Editing an antibody Fv against a STAS domain protein

The starting design was an antibody Fv that sat with loops from both chains against a mostly helical surface of its target, a STAS domain-containing protein from Burkholderiales.

Starting design: VH: EVQLVQSGAEVKKPGESLKISCKGSGYTFTDDFIGWVRQMPGKGLEWMGMIIPQFDLIYYSEKFKVQVTISADKSISTAYLQWSSLKASDTAMYYCARNDIATGIFGAYWGQGTLVTVSS VL: DIVMTQTPLSLSVTPGQPASISCRSSQSLLRSNGSNYLHWYLQKPGQSPQLLIYEASNRASGVPDRFSGSGSGTDFTLKISRVEAEDVGVYYCMQDAQLPYTFGQGTKVEIK

Target: MNATPKPARAPEVGDTLLRLPATVQLANASALWREWESKLRAEAAGVSAQAGREVRLNAAELTAFDSSALSLLLSCARLCRQHGLNLEVHSAPPALRDLARLYGLDVLLWPGAVPA

This is the structural model for those sequences.
């Protein structure tokens, strides 16, 4: 029996693979997406191949951002959806979720959140 | 570059249906929000609602929620505004506008407008 | 809904003179990230609206520096330091701090 590491990982490995940096703003968001796009596509394909349902993204380090951070998250969500997967954004600062609410995106990015 | 091209002017009678379009072109790494804005003759701008075509996520101003339907066909980058039964009070100019999430700027790009005239 | 109130509704200005337009909101447009979600548009005669100022004080690309925005919370001002003939039209404030988005009534600016 060959050792395929993916099914034995009860902790979600995806959150260690994709981590938002401390700063995501207009000046760097496009570059960050270009850096991440291939990694995310590979992760989504791998998760899908293992019959997984989610790709996890860690926002714990994020402290400085504008609406381009939401644009980046939407690009991630779109790519995951193309693979039949959900994007899960973990440890997001409250201000990022507040910003998403301005555009009605909180229901998309945090679908389990309690309304109001 | 980025353009929003709307369908042509319409002259209709009360009770008729109508579907007008807004076609976007240009490239971006982010999903588009397309909003609709009404301007009645001699009056100001009114935000009607918006759609994120990639997710079929639609928001209506309460005033317009039962009067119009917003939709999109993402395969041709086109948003639609639709009435099932027009009234004379629907006579107005209708604009589409793009909400650019990446820059945080609503209405950086506007369509040229579609004049809808409903008269008996 | 957030009500946006502009004053004056009409403004007649001698060329080269300053102009000032006020916009008040029924609720604060300041959000936890420190930004005010208030924008200014100009609709010139026969044209689509165009963005002038975003987030209260930032000029959009290509907008002359004679246009400036200020204010915070519920009270905002658009200033034109020297009105020129091409500045004629209707100016609108708009908020996207809360759905549904709402516009002010508009301020018509004309040259006397």
């Amino acid at each position: 029996m060959n050792a395929t590491p993916k099914p034995a990982r009860a902790p979600e490995v995806g959150d260690t693979l994709l981590r938002l940096p401390a700063t995501v703003q207009l000046a760097n968001a496009s570059a960050l997406w270009r850096e991440w796009e291939s990694k995310l596509r590979a992760e989504a394909a791998g998760v899908s191949a293992q019959a997984g349902r989610e790709v996890r993204l860690n926002a714990a380090e994020l402290t400085a951002f504008d609406s381009s951070a939401l644009s980046l998250l939407l690009s991630c969500a779109r790519l995951c959806r193309q693979h039949g997967l959900n994007l899960e954004v973990h440890s997001a600062p409250p201000a990022l979720r507040d910003l998403a609410r301005l555009y009605g995106l909180d229901v998309l990015l945090w679908p389990g959140a309690v309304p109001a | 570059e980025v353009q929003l091209v709307q369908s042509g002017a319409e002259v209709k009678k009360p009770g008729e249906s109508l579907k007008i379009s807004c076609k976007g072109s240009g490239y971006t790494f982010t999903d588009d929000f397309i909003g609709w804005v009404r301007q009645m003759p001699g009056k100001g701008l009114e935000w009607m609602g918006m759609i994120i075509p990639q997710f079929d996520l639609i928001y209506y101003s309460e005033k317009f929620k039962v009067q119009v339907t917003i939709s999109a066909d993402k395969s041709i980058s086109t948003a639609y505004l639709q009435w099932s039964s027009l009234k004379a009070s629907d006579t107005a100019m209708y604009y589409c506008a793009r909400n650019d999430i990446a820059t945080g700027i609503f209405g950086a790009y506007w369509g040229q407008g579609t004049l809808v005239t409903v008269s008996s | 809904d957030i009500v946006m109130t502009q004053t004056p509704l009409s403004l007649s200005v001698t060329p080269g003179q300053p102009a000032s337009i006020s916009c008040r909101s029924s609720q604060s447009l300041l959000r936890s990230n420190g930004s005010n979600y208030l924008h200014w548009y100009l609709q010139k005669p026969g044209q689509s609206p165009q963005l002038l100022i975003y987030e209260a004080s930032n000029r959009a690309s290509g907008v002359p520096d004679r246009f400036s925005g200020s204010g915070s919370g519920t009270d905002f001002t658009l200033k034109i330091s020297r009105v020129e003939a091409e500045d004629v039209g209707v100016y609108y404030c708009m908020q996207d701090a809360q759905l549904p988005y709402t516009f002010g009534q508009g301020t018509k600016v004309e040259i006397k």

All structures and binding effects described here were computed, not measured. Binder residues carry the prefix H: (heavy chain) or L: (light chain), and target residues carry none. Numbering runs sequentially along each chain, without an antibody numbering scheme.

H:Phe55 lay against Leu74, Ala77, Arg78, Arg81 and Leu108, and H:Asp31 formed a salt bridge with Arg78. In the third heavy-chain loop, H:Ile101 rested on Leu70, Ser71 and Tyr103, while the loop's backbone hydrogen-bonded to Ser67 and Ser68. The light chain gathered around Leu102.

In round 1, H:T103V/H:G104A yielded a binder predicted to be looser than the start. H:Thr103 had touched Leu26, and the backbone of H:Gly104 had bonded to Ser67. The variant could not be placed reliably, so the cause was unclear, although the loop may have needed glycine's flexibility. The start remained the working design.

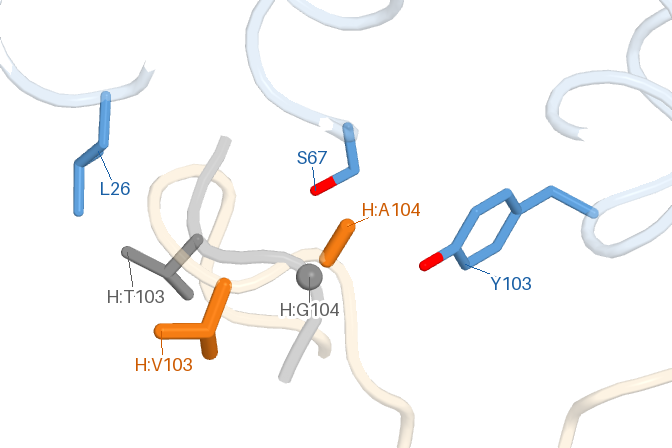
H:T103V/H:G104A overlaid on the earlier pose near Leu26, Ser67 and Tyr103, with old side chains gray, new ones orange and target residues blue. Throughout, dashed lines are the polar contacts of just the one model drawn; only those that persist from model to model count as bonds in the text.

Round 2 tried H:F55Y/L:Y37E, and here the edits lowered predicted binding sharply. One added a hydroxyl to the ring lying among Leu74, Ala77 and Leu108, and the other replaced the aromatic contact on Leu102 with an acid. No dependable pose emerged. Either edit could have brought an unwelcome polar group to a nonpolar surface.

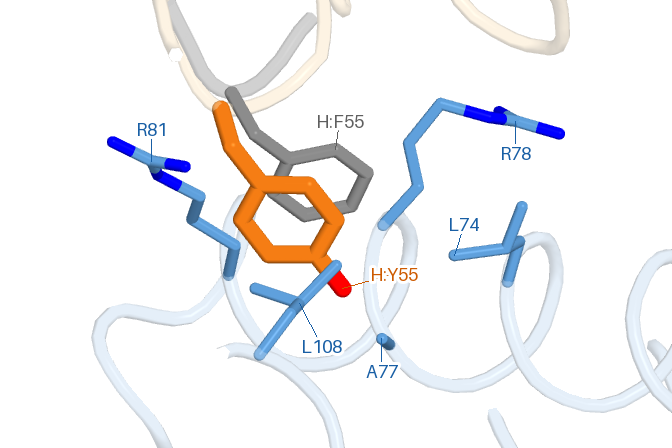
H:F55Y overlaid on the earlier pose among Leu74, Ala77, Arg78, Arg81 and Leu108.

In round 3, the expected effect of H:Q54S/H:F55Q on affinity was strongly detrimental. H:Gln54 had leaned on Arg78, next to the broad contact made by H:Phe55. Losing the aromatic ring was a plausible cause, but the edits came together and the variant's placement was again uncertain.

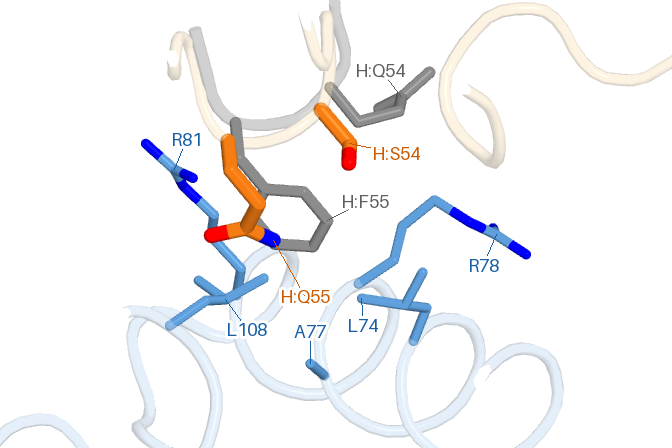
H:Q54S/H:F55Q overlaid on the earlier pose beside Leu74, Arg78, Arg81 and Leu108.

In round 4, computed affinity following L:D96H turned out far higher. The aspartate, in the third light-chain loop, had only grazed Leu102, whereas the histidine packed against Tyr103. H:Ile101 also gained contact with Leu105, while H:Met50 lost contact with Tyr103. The edit probably helped by removing a negative charge from a hydrophobic patch and supplying a ring to meet the tyrosine. This variant became the working design.

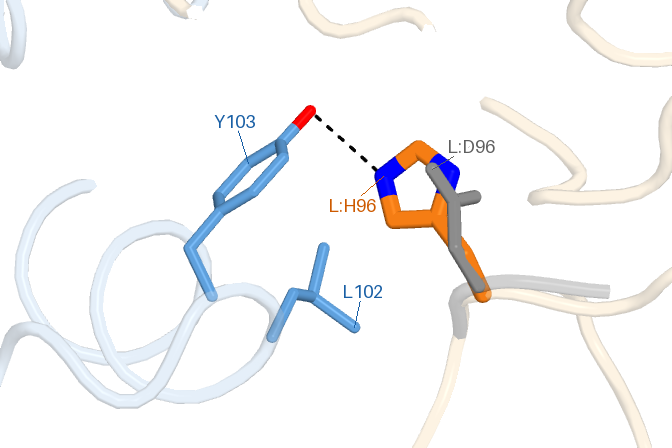
L:D96H beside Leu102 and Tyr103.

Round 5 tested L:Y37E alone, and the prediction was that it greatly weakened binding. The tyrosine had rested on Leu102, but glutamate found no lasting partner, and a hydrogen bond from the backbone of H:Gly104 to Tyr103 disappeared. Leu102 apparently suited an aromatic neighbor much better than a carboxylate. This edit might also have accounted for round 2, leaving the effect of H:F55Y unresolved.

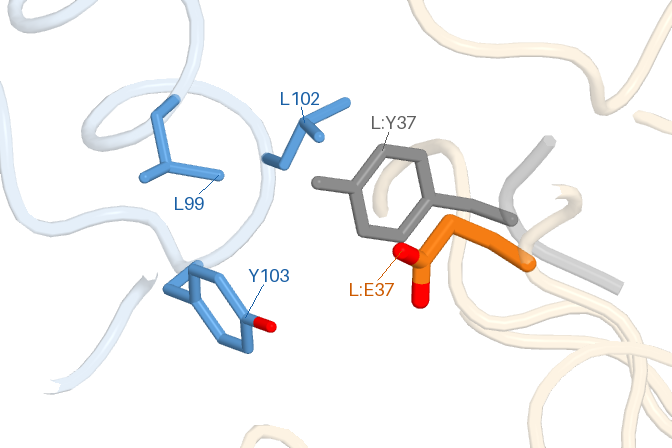
L:Y37E near Leu99, Leu102 and Tyr103.

For H:D31V, in round 6, modelled binding was far lower. The salt bridge with Arg78 vanished and the binder shifted, bringing the valine against Ser67, Leu70, Ser71, Tyr103 and Leu105. H:Gln54 left Arg78, and H:Phe55 traded Ala77 and Arg81 for Ser71 and a backbone hydrogen bond to Arg78. The salt bridge seemed to have held the binder in register, a role for which the new packing did not compensate.

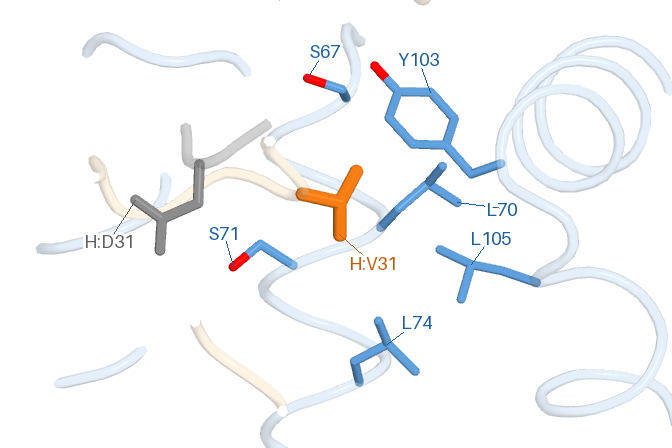
H:D31V near Ser67, Leu70, Ser71, Tyr103 and Leu105, with the old binder overlaid on the new pose.

Applied in round 7, H:T30Q/L:Y101M gave a looser predicted binder. H:Thr30 had brushed Ser71, and the glutamine merely brushed Arg78. L:Tyr101 had hydrogen-bonded to the backbone of Leu102, whereas methionine made no persistent contact. L:His96 took up a bond to that backbone and H:Met50 regained Tyr103, but H:Leu57 lost Val107 and H:Tyr59 lost its bond to the backbone of the target's Gly104. The missing tyrosine hydroxyl may have mattered, although neither edit was isolated.

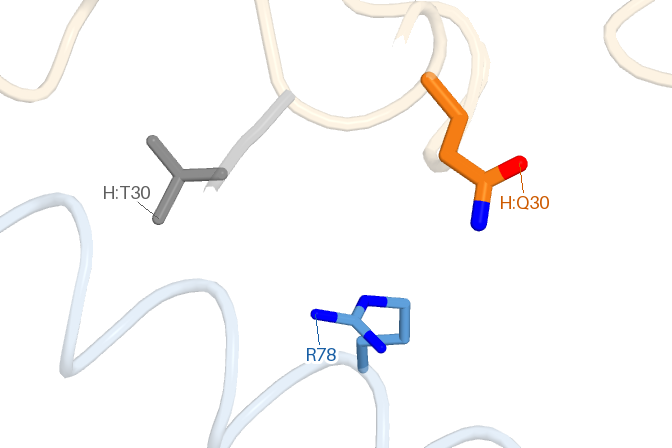
H:T30Q near Arg78, with the old binder overlaid on the new pose.

Round 8 introduced H:I101P, which lowered computed binding steeply. Isoleucine had packed against Leu70, Ser71, Tyr103 and Leu105 while its backbone bonded to Ser67. The proline variant had no trustworthy pose. Since proline restricts the backbone and lacks an amide hydrogen, it may have distorted the loop as well as reducing its packing.

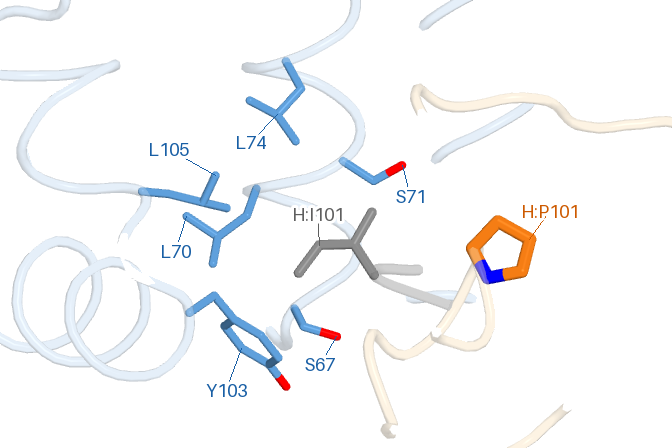
H:I101P overlaid on the earlier pose among Ser67, Leu70, Ser71, Tyr103 and Leu105.

In round 9, H:A102F had essentially no expected effect on affinity. Phenylalanine kept the backbone-to-backbone bond with Ser68 and added packing on Leu26, Ser68 and Ser71, but alanine's backbone bond to Ser67 was lost. The site evidently had room for a ring, and the gains and loss may have cancelled. The working design kept alanine.

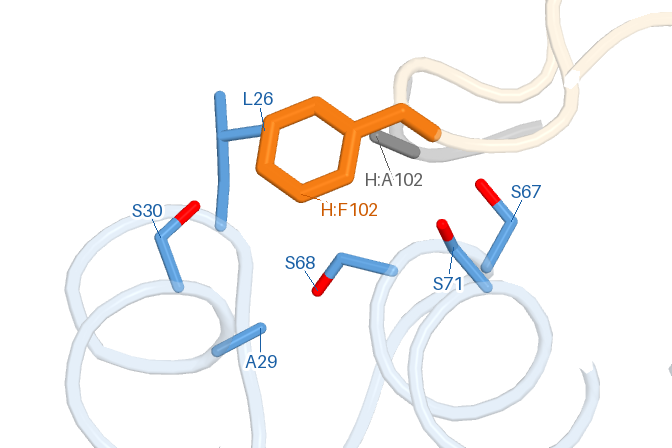
H:A102F near Leu26, Ser67, Ser68 and Ser71.

Predicted affinity following H:Q54D/L:S35K, in round 10, came out higher. The aspartate preserved glutamine's packing on Arg78 and added a salt bridge, joining H:Asp31 at that arginine. Neither L:Ser35 nor L:Lys35 engaged the target consistently. The new charge pair was the likelier explanation, though an indirect contribution from the lysine could not be excluded. Both edits entered the working design.

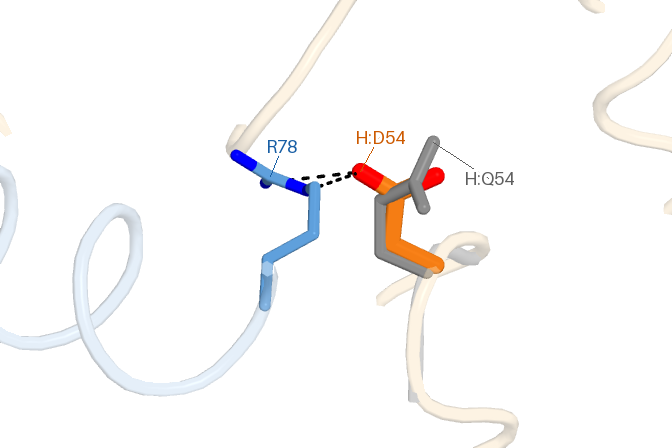
H:Q54D beside Arg78.

In round 11, the expectation for H:I52L/H:N99L was stronger binding. H:Ile52 had scarcely reached Leu105, whereas leucine there packed against Leu74. Likewise, the glancing contact of H:Asn99 with Tyr103 became firmer packing by leucine. Both edits plausibly improved the fit to the target's nonpolar surface, but their shares could not be separated. Both were carried forward.

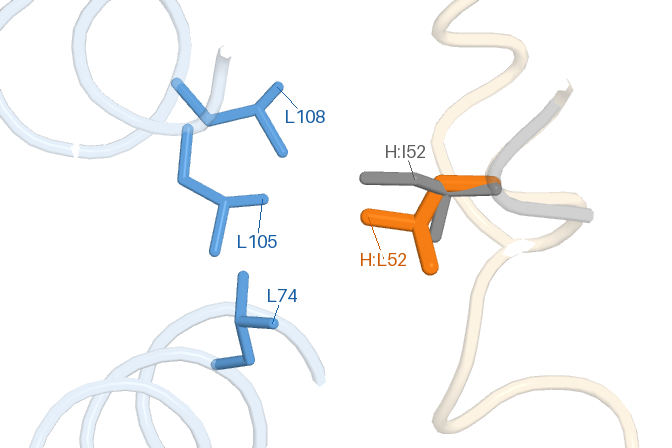
H:I52L near Leu74, Leu105 and Leu108.

For H:I101Y, in round 12, predicted binding was much lower. In the working design, isoleucine lay against Leu70, Ser71, Leu74 and Leu105. Tyrosine kept Leu74 and Leu105 and reached Tyr103, but gave up Leu70 and Ser71. Its backbone and that of H:Gly104 gained hydrogen bonds to Ser67, yet these did not rescue the variant. The site appeared to prefer a compact, branched side chain to a long ring with a polar tip.

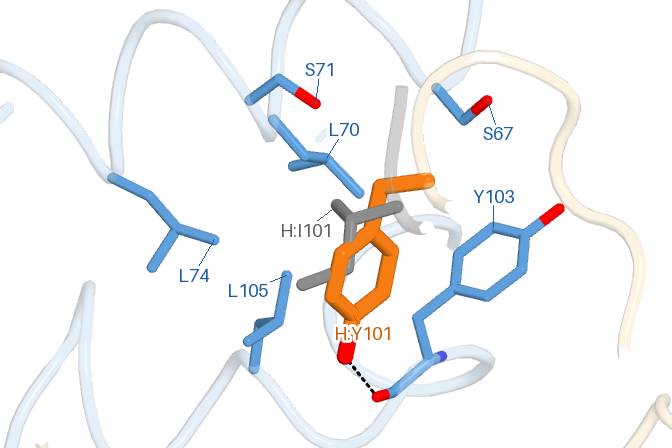
H:I101Y among Ser67, Leu70, Ser71, Leu74, Tyr103 and Leu105.

In round 13, H:D54G/L:Y101V produced a binder modelled as looser than the working design. Glycine gave up the packing and salt bridge with Arg78, and the backbone bond from H:Thr30 to that arginine also went. Valine could not reproduce the tyrosine's hydrogen bond to the Leu102 backbone. Either loss could have contributed, in keeping with rounds 7 and 10.

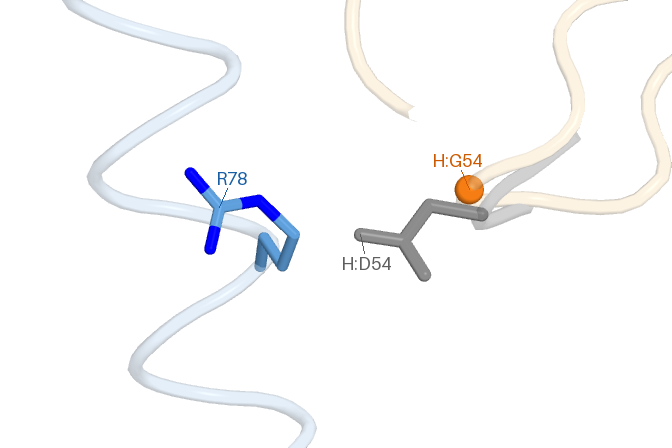
H:D54G beside Arg78.

Round 14 tried H:I101Y/L:R31S, and here computed binding fell a long way. The tyrosine bonded through its backbone to Ser67 but retained only Leu105 among isoleucine's packing partners. Serine hardly reached Leu102, on which L:Arg31 had rested. Because H:I101Y alone had already caused a large predicted loss, the result said little about the serine.

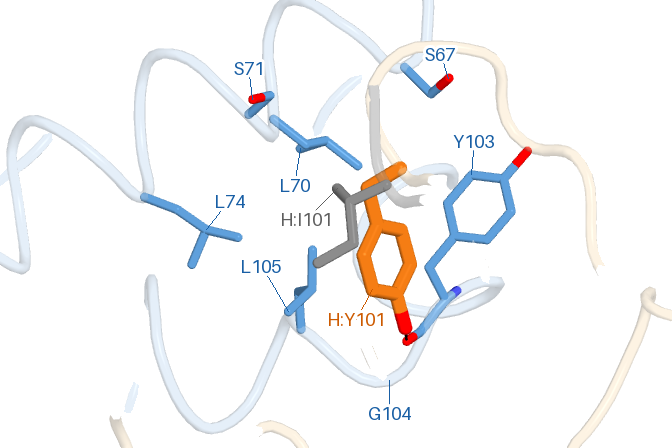
H:I101Y near Ser67, Leu70, Leu74, Tyr103, Gly104 and Leu105.

In round 15, the predicted effect of L:R31M on affinity was negligible. Methionine lay against Leu102 as arginine had, which suggested that the contact relied on the nonpolar length of the side chain more than on its charge. Arginine was retained.

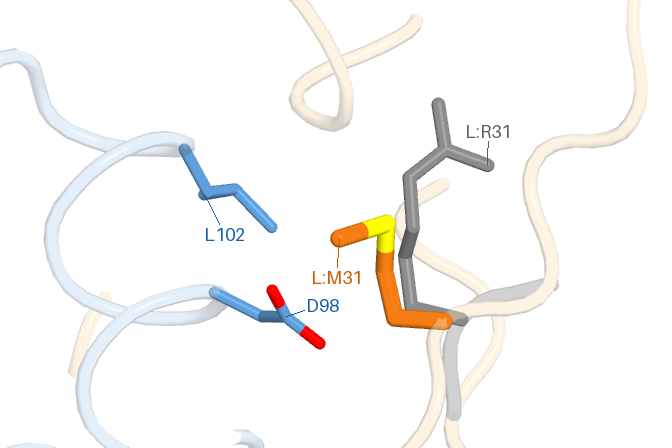
L:R31M near Asp98 and Leu102.

The best design overall was the working design from round 11. It carried H:I52L/H:Q54D/H:N99L and L:S35K/L:D96H, had a confidently modelled interface, and was predicted to bind far better than the start.

Final design: VH: EVQLVQSGAEVKKPGESLKISCKGSGYTFTDDFIGWVRQMPGKGLEWMGMILPDFDLIYYSEKFKVQVTISADKSISTAYLQWSSLKASDTAMYYCARLDIATGIFGAYWGQGTLVTVSS VL: DIVMTQTPLSLSVTPGQPASISCRSSQSLLRSNGKNYLHWYLQKPGQSPQLLIYEASNRASGVPDRFSGSGSGTDFTLKISRVEAEDVGVYYCMQHAQLPYTFGQGTKVEIK

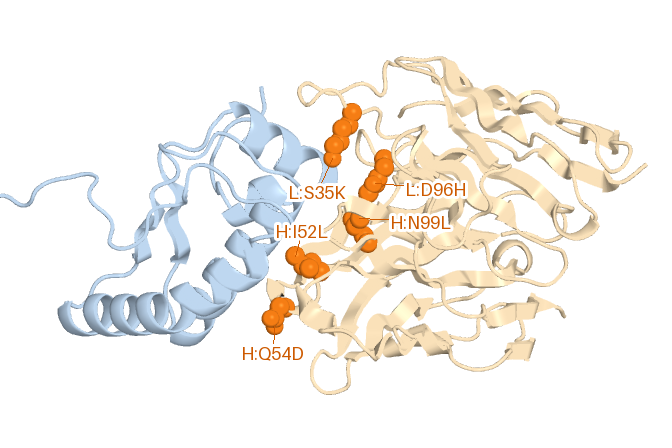
The whole final complex, with the target pale blue, the binder pale orange and side chains that differ from the start as orange spheres.

Against this target, the predictions favored close hydrophobic packing with acids directed at Arg78. The packing came from phenylalanine at H:55, against Leu74, Ala77 and Leu108, and isoleucine at H:101, against Leu70, Leu74 and Leu105, supported by the leucines introduced together at H:52 and H:99. Arg78 was best met by aspartate at H:31 and probably also at H:54. Around Leu102 and Tyr103, the favored residues were tyrosine at L:37, histidine at L:96 and, less certainly, a hydrogen-bonding tyrosine at L:101.

The predictions left room for phenylalanine at H:102 and methionine at L:31. They argued against acids beside Leu102, trading the H:31 salt bridge for nonpolar contact, and proline or tyrosine at H:101. On the evidence of paired edits, they also discouraged removing the ring at H:55 or altering H:Thr103 and H:Gly104 together.